The target is transcription initiation factor IIB from Natrialbaceae.

Target sequence: MNTELELPIPVPRPQNVLPRLATTLEVPNEVRYRALEVADLAEKTRITIGRHPHGVAAACLYIAAQELGQQLTQRVIADVAGISATTLRTHRTVLLEALNDREVEH

Starting minibinder: SERVRRLYERLAEEDDPDAKITLAMLLLNHAKRPFREAGYLDQLRRLLRAARSMLRRGEASEGEMEAFVRDFRRAYRAAMEALRRQ

Folding the sequences together gives this model.
């Protein structure tokens, strides 16, 4: 259990991490805004619970970049986010499956 | 929509097998319920599942991924054309 008297430092959410990654990766604003939109949709499906926020943010950026035709390699994004390429691919797949299956109740 | 058309055309041009899967999953995400031919949606899902499985196992040759892209785009286009006739 957390102590009640520690500084209330909130756990970073993907949408808090994403702008810094987008700036470092020098993606166009259109990609950044779309990635934030993907992150918001993902949060609504609750699939981000318990997942590394940098991994989720990286996957949102990758998905947005692919959608909008910006060439961005998985290795570059993973490196900037401090995760493995495998972790990036896992989060990408989870996000896309959730978005594709949002009509199906669990 | 313009996003769907762009993704559809980009899928044919993409060389990276993992990016092919991503683009196909994005196209499937844009599939509308009025894809009234159940066979089209089921076929798209089967093609995607098979391609993902091969790639995950490291068994996807370049030719197999190209065949996947060709078959997926053909089925997707047929569904889009059926939708336009409504």
């Amino acid at each position: 259990m957390n102590t009640e008297l520690e500084l209330p430092i909130p756990v970073p959410r993907p949408q808090n991490v994403l702008p810094r990654l987008a700036t470092t990766l020098e993606v166009p604003n259109e990609v950044r805004y779309r990635a934030l939109e993907v992150a918001d949709l993902a949060e609504k499906t609750r699939i981000t619970i318990g997942r590394h926020p940098h991994g989720v943010a990286a996957a949102c950026l990758y998905i947005a970049a692919q959608e909008l035709g910006q060439q961005l390699t998985q290795r570059v994004i993973a490196d900037v986010a401090g995760i493995s390429a495998t972790t990036l691919r896992t989060h990408r797949t989870v996000l896309l499956e959730a978005l594709n299956d949002r009509e199906v109740e669990h | 929509s313009e996003r769907v058309r762009r993704l559809y055309e980009r899928l044919a041009e993409e060389d990276d097998p993992d990016a092919k899967i991503t683009l196909a999953m994005l196209l499937l995400n844009h599939a509308k319920r009025p894809f009234r031919e159940a066979g089209y949606l089921d076929q798209l899902r089967r093609l995607l599942r098979a391609a993902r499985s091969m790639l995950r196992r490291g068994e996807a040759s370049e030719g197999e991924m190209e065949a996947f892209v060709r078959d997926f785009r053909r089925a997707y286009r047929a569904a889009m054309e059926a939708l336009r006739r409504q």

All structures and binding effects described here are computed, not measured.

What does R10N, in the binder's first helix, do? Predicted binding is essentially unchanged. Arginine hydrogen-bonds to the target's Q66, including its backbone, and rests against G69 in a loop. The shorter asparagine keeps none of this, so these contacts seem dispensable in the starting design, which remains the best design so far.

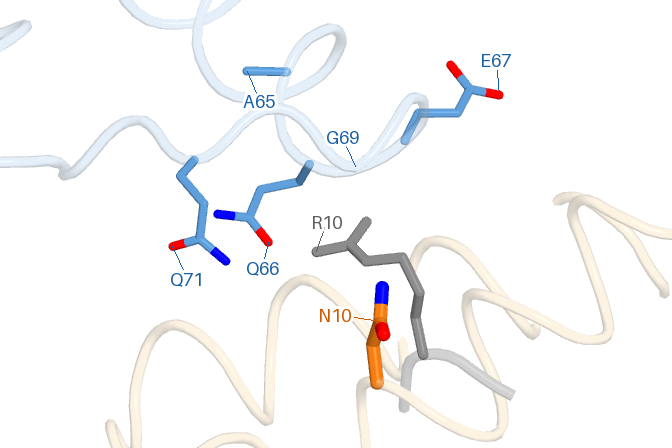
R10N near target Q66 and G69, with the old side chain gray, the new one orange and target residues blue. These views use one predicted model apiece and draw its polar contacts as dashes; the text counts only contacts that most of the models share.

How about R6T, a turn earlier in that helix? The modelled interaction is about as strong as before. Arginine reaches the backbone of the target's E67 and touches L68, while threonine makes no lasting contact. Binder D18 and T22 also give up some contacts, apparently at little cost. The edit is not kept.

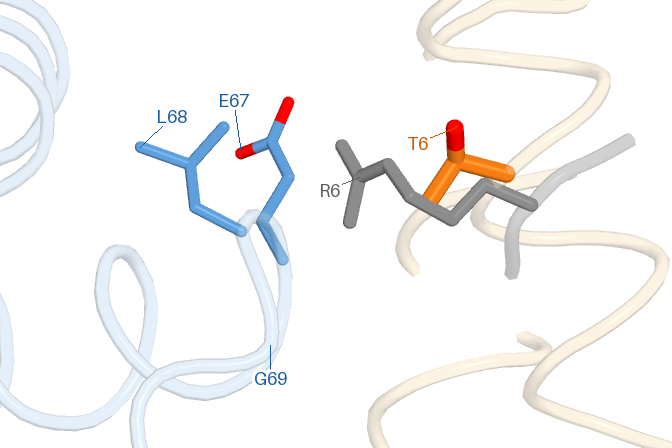
R6T with target E67, L68 and G69.

Can isoleucine stand in for the neighboring leucine, as L7I? The variant ranks worse and is dropped. Leucine lies against the target's E67, but with isoleucine the binder cannot be placed reliably. Branching closer to the backbone may alter how the helix fits.

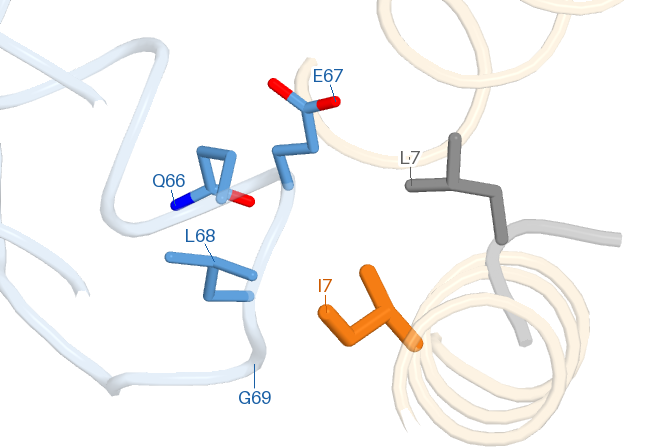
L7I overlaid on the earlier pose, near target Q66 and E67.

What happens with L26M, in the second helix? It is expected to reduce affinity, so leucine stays. L26 nestles against the target's Q66, E67 and L96, and the methionine variant has no dependable binding arrangement. A compact, branched side chain may fill this space better than a flexible one.

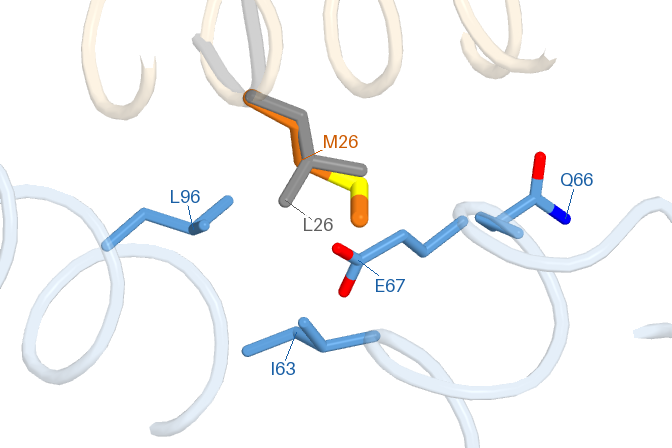
L26M overlaid on the earlier pose, among target I63, Q66, E67 and L96.

What does an aromatic ring do in the first helix, with L7Y? Predicted binding is reduced, and the edit is discarded. Where leucine touches the target's E67, tyrosine leaves the complex uncertain. Since isoleucine also falls short, the position seems sensitive to shape and not just size.

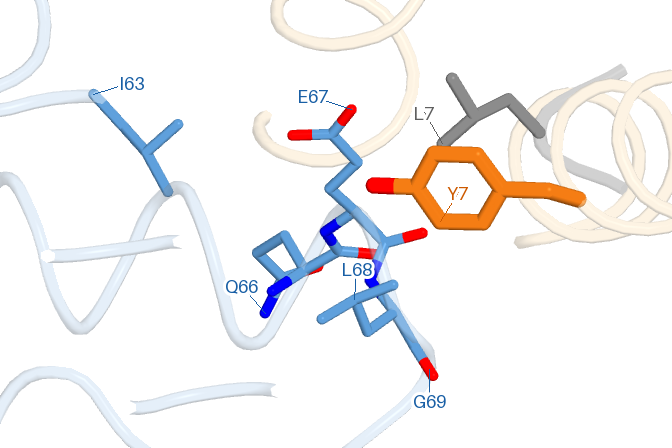
L7Y overlaid on the earlier pose, near target Q66, E67 and L68.

And R3M, near the binder's N-terminus? The modelled interaction gets stronger, making this the best design so far. Arginine forms a salt bridge with the target's E67 but also sits near the positively charged R34. Methionine still touches E67, and relief from repulsion may outweigh the lost bridge. Elsewhere, binder H30 comes against E67, while L7, L26 and N29 lose touch with target E67, L96 and L99, respectively.

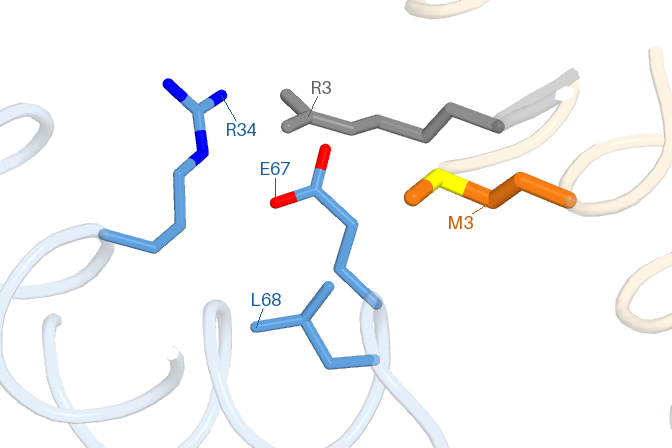
R3M with target R34, E67 and L68.

With M3 in place, what follows from L23Y in the second helix? The design ranks far worse, and the edit is set aside. Leucine only grazes the target's Q66, yet tyrosine leaves the binder's placement in doubt. So light a contact hardly explains the drop; the ring may disturb the binder's own packing.

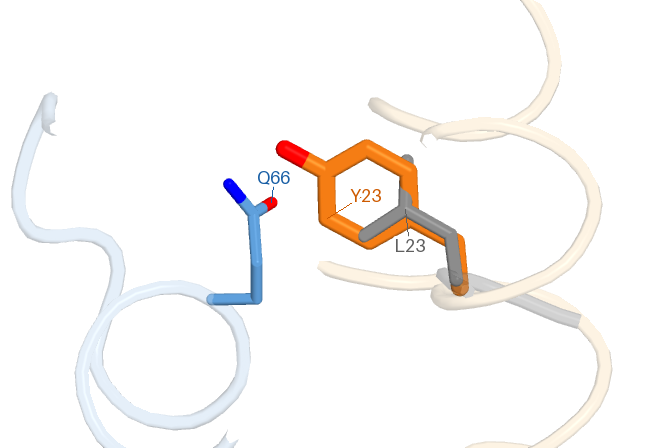
L23Y overlaid on the earlier pose, beside target Q66.

What comes of introducing a charge in that helix, with M25R? Predicted binding falls sharply, so methionine is retained. It lies against the target's L96, a natural hydrophobic partner, whereas the arginine variant finds no reliable fit. The charged group may be poorly suited to this nonpolar spot.

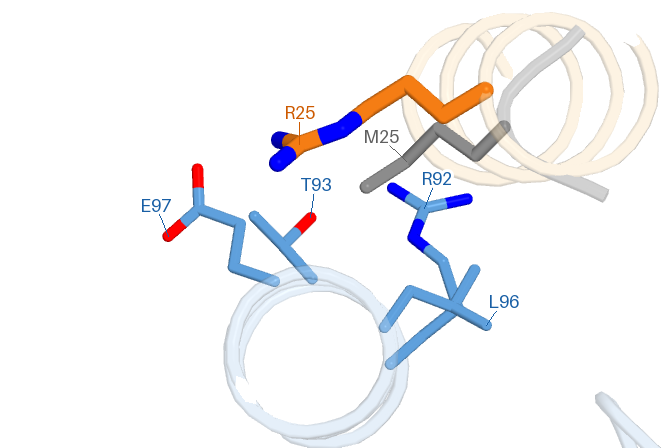
M25R overlaid on the earlier pose, near target R92, L96 and E97.

Suppose the next residue is trimmed, as L26A? This is expected to reduce affinity greatly and is not adopted. Leucine now rests against the target's Q66 and E67, and with alanine the docking becomes uncertain. Taken with L26M, this suggests that both leucine's bulk and its shape matter.

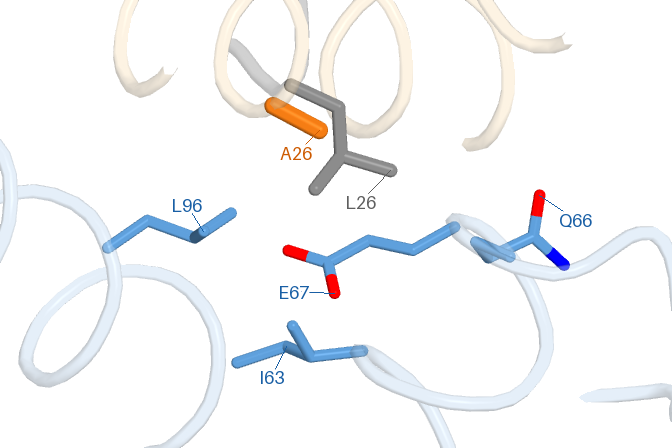
L26A among target I63, Q66, E67 and L96.

How does a flexible side chain fare at position 23, with L23M? The variant is predicted to bind worse, and leucine stays. Both residues merely brush the target's Q66, so the contacts offer no explanation. As with tyrosine, the cause may lie within the binder.

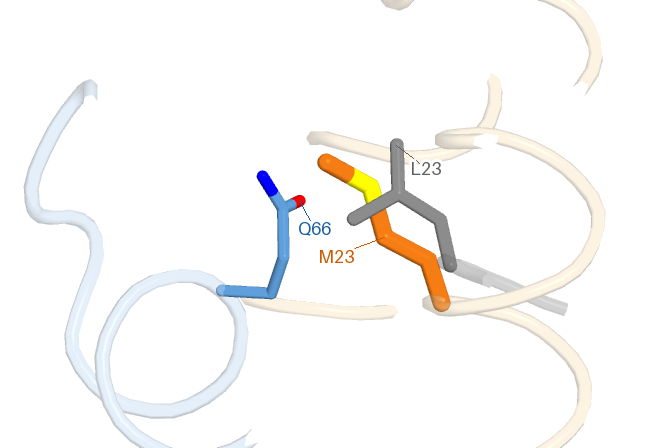
L23M beside target Q66.

What does D18E do, early in the second helix? The modelled interaction gets weaker, and aspartate is kept. It forms salt bridges with the target's R89 and R92, and its backbone hydrogen-bonds to R92. Glutamate carries the same charge but yields no trustworthy arrangement, perhaps because its extra methylene misplaces the carboxylate.

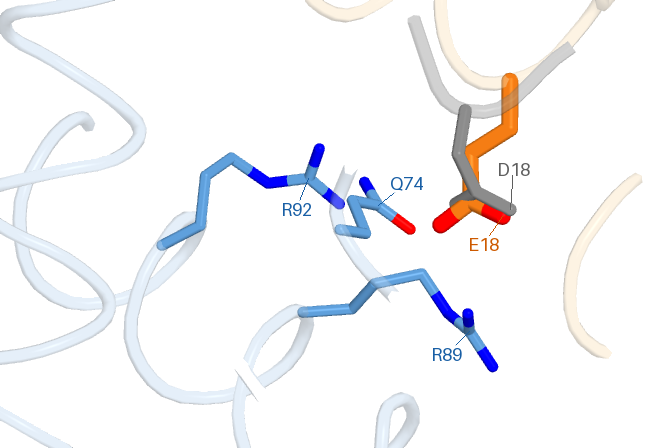
D18E overlaid on the earlier pose, with target Q74, R89 and R92.

What about N29K, farther along the same helix? Predicted binding is greatly improved, and R3M/N29K becomes the best design so far. Asparagine hydrogen-bonds to the target's N100; lysine bonds to N100 through its backbone and lays its long side chain against L99.

The binder also settles differently. Its M25 gains packing and a backbone hydrogen bond with target N100, and its L26 regains L96. Meanwhile, binder R10 loses a hydrogen bond to Q66, D18 no longer nestles against R89, and R52 loses its salt bridge with E97. A closer fit along the target helix bearing L96, L99 and N100 plausibly outweighs these losses, as well as lysine's proximity to the like-charged R34.

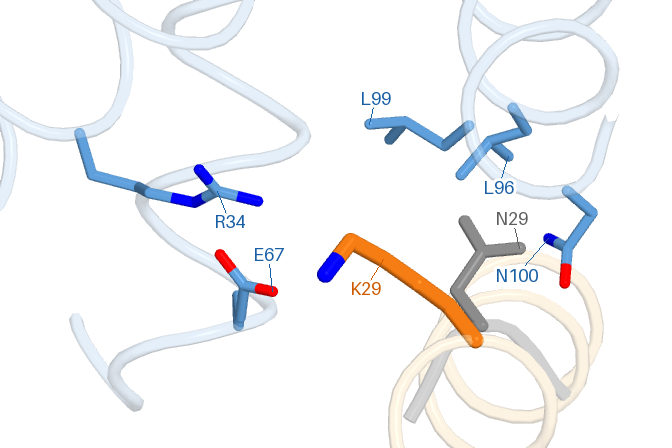
N29K with target R34, L99 and N100.

On this new background, what is the effect of reversing a first-helix charge with R5E? The design ranks much worse, so the edit is dropped. R5 has no persistent contact with the target, yet glutamate leaves the complex poorly defined. Interface contacts cannot account for this, though the binder's internal electrostatics might.

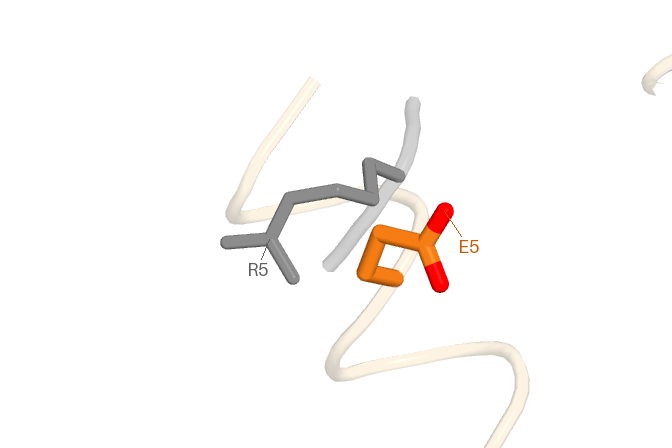
R5E, with no target residue close enough to show.

And D71E, in the fourth helix? Predicted binding is practically unchanged, and the edit is not carried forward. Neither acid engages the target, which fits the outcome. Binder K32 loses its hydrogen bond to the backbone of target N100, with no evident penalty.

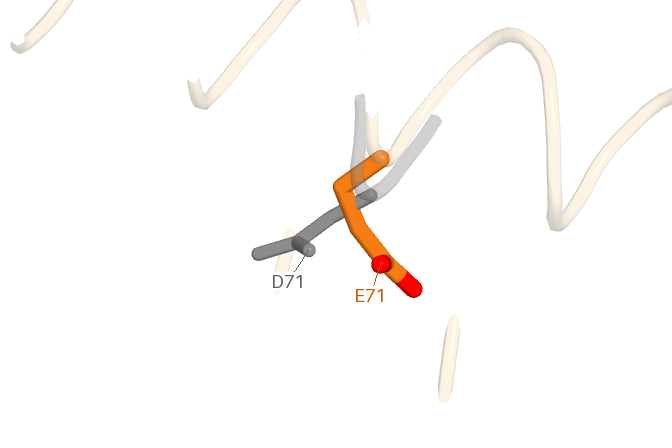
D71E, with no target residue near enough to draw.

What does glutamine do back in the first helix, as R10Q? It is expected to reduce affinity substantially, so arginine remains. R10 bonds to the backbone of the target's Q66 and touches G69, while the glutamine variant cannot be positioned with confidence. Since R10N was tolerated in the starting design, arginine may matter more after R3M/N29K, but the two trials differ in both substitution and background.

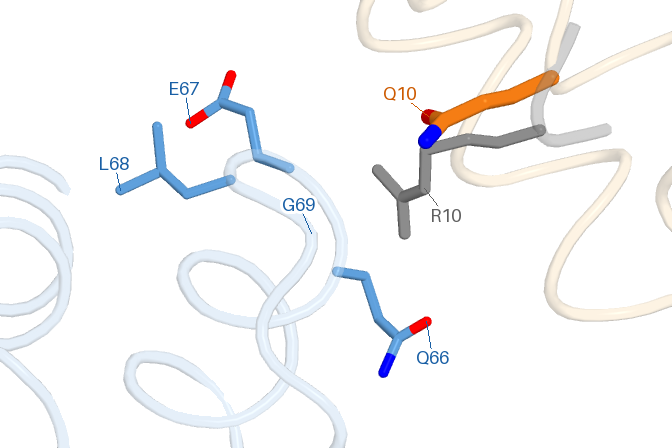
R10Q overlaid on the earlier pose, near target Q66 and G69.

What happens when the second helix receives T22Y? The modelled interaction gets far weaker, and threonine is retained. It fits among the target's Y62, Q66 and L96 while hydrogen-bonding to R92. Tyrosine gives no convincing complex, probably because its ring is too large for a closely surrounded position.

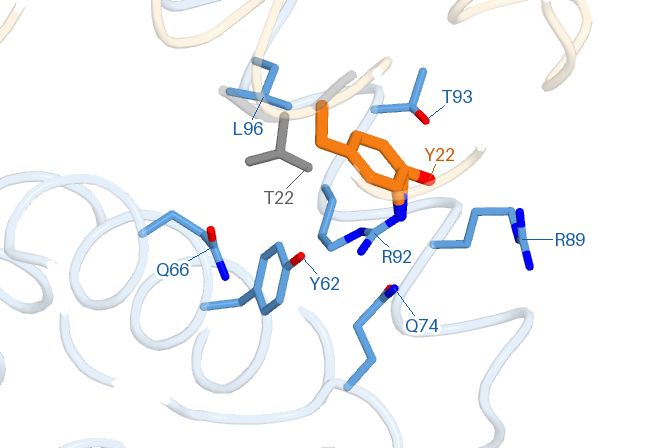
T22Y among target Y62, Q66, R92 and L96.

How does D18E fare now that K29 is present? Predicted binding is reduced again, this time severely, and the edit is discarded. Aspartate still pairs with the target's R89 and R92, and glutamate again leaves the placement unresolved. The same direction in both backgrounds suggests that length matters even when charge is preserved.

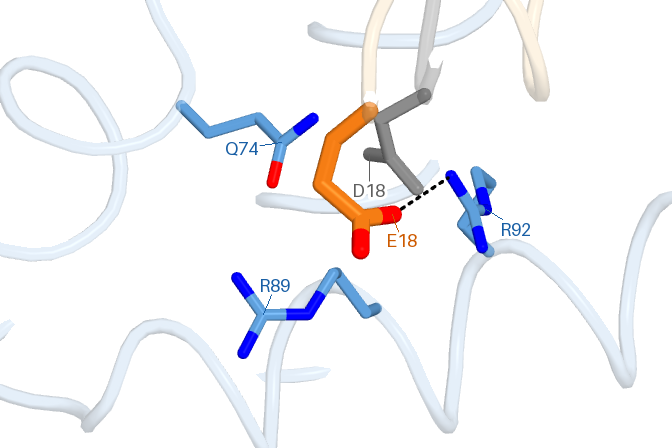
D18E with target Q74, R89 and R92.

The best design overall is R3M/N29K, which ranks far better than the start and has a confidently predicted interface.

Final sequence: SEMVRRLYERLAEEDDPDAKITLAMLLLKHAKRPFREAGYLDQLRRLLRAARSMLRRGEASEGEMEAFVRDFRRAYRAAMEALRRQ

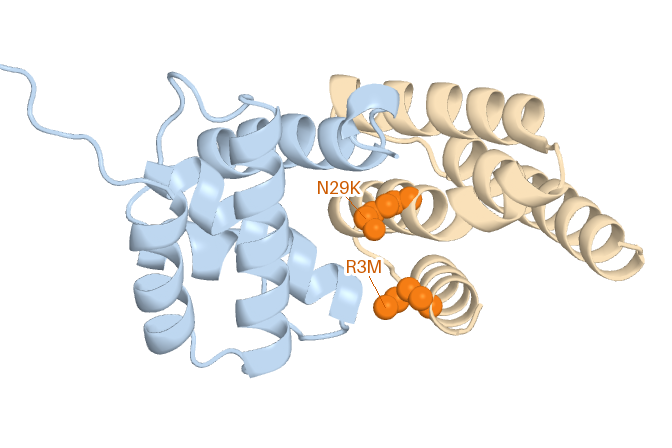
The final complex, with the target pale blue, the binder pale orange and the changed side chains as orange spheres.

For this target, the predictions favor an interface carried by the binder's second helix. They favor a short acid at 18 for target R89 and R92, a small hydroxyl-bearing residue at 22, methionine at 25 against L96 and N100, leucine at 26 among I63, Q66, E67 and L96, and lysine at 29 against L99. Around these, binder H30, K32, R36, L48, L55 and R56 meet target E67, N100, E105, N100, T93 with L96, and E97, respectively, though none of these binder positions is varied.

In the first helix, the predictions favor methionine over arginine at 3, although M3 makes no lasting contact in the final complex, and support keeping R10. They disfavor a longer acid at 18, tyrosine at 22, arginine at 25 and methionine or alanine at 26. They also favor retaining R5, L7 and L23, where the substitutions tried weaken modelled binding even though these residues have little or no contact with the target in the final design.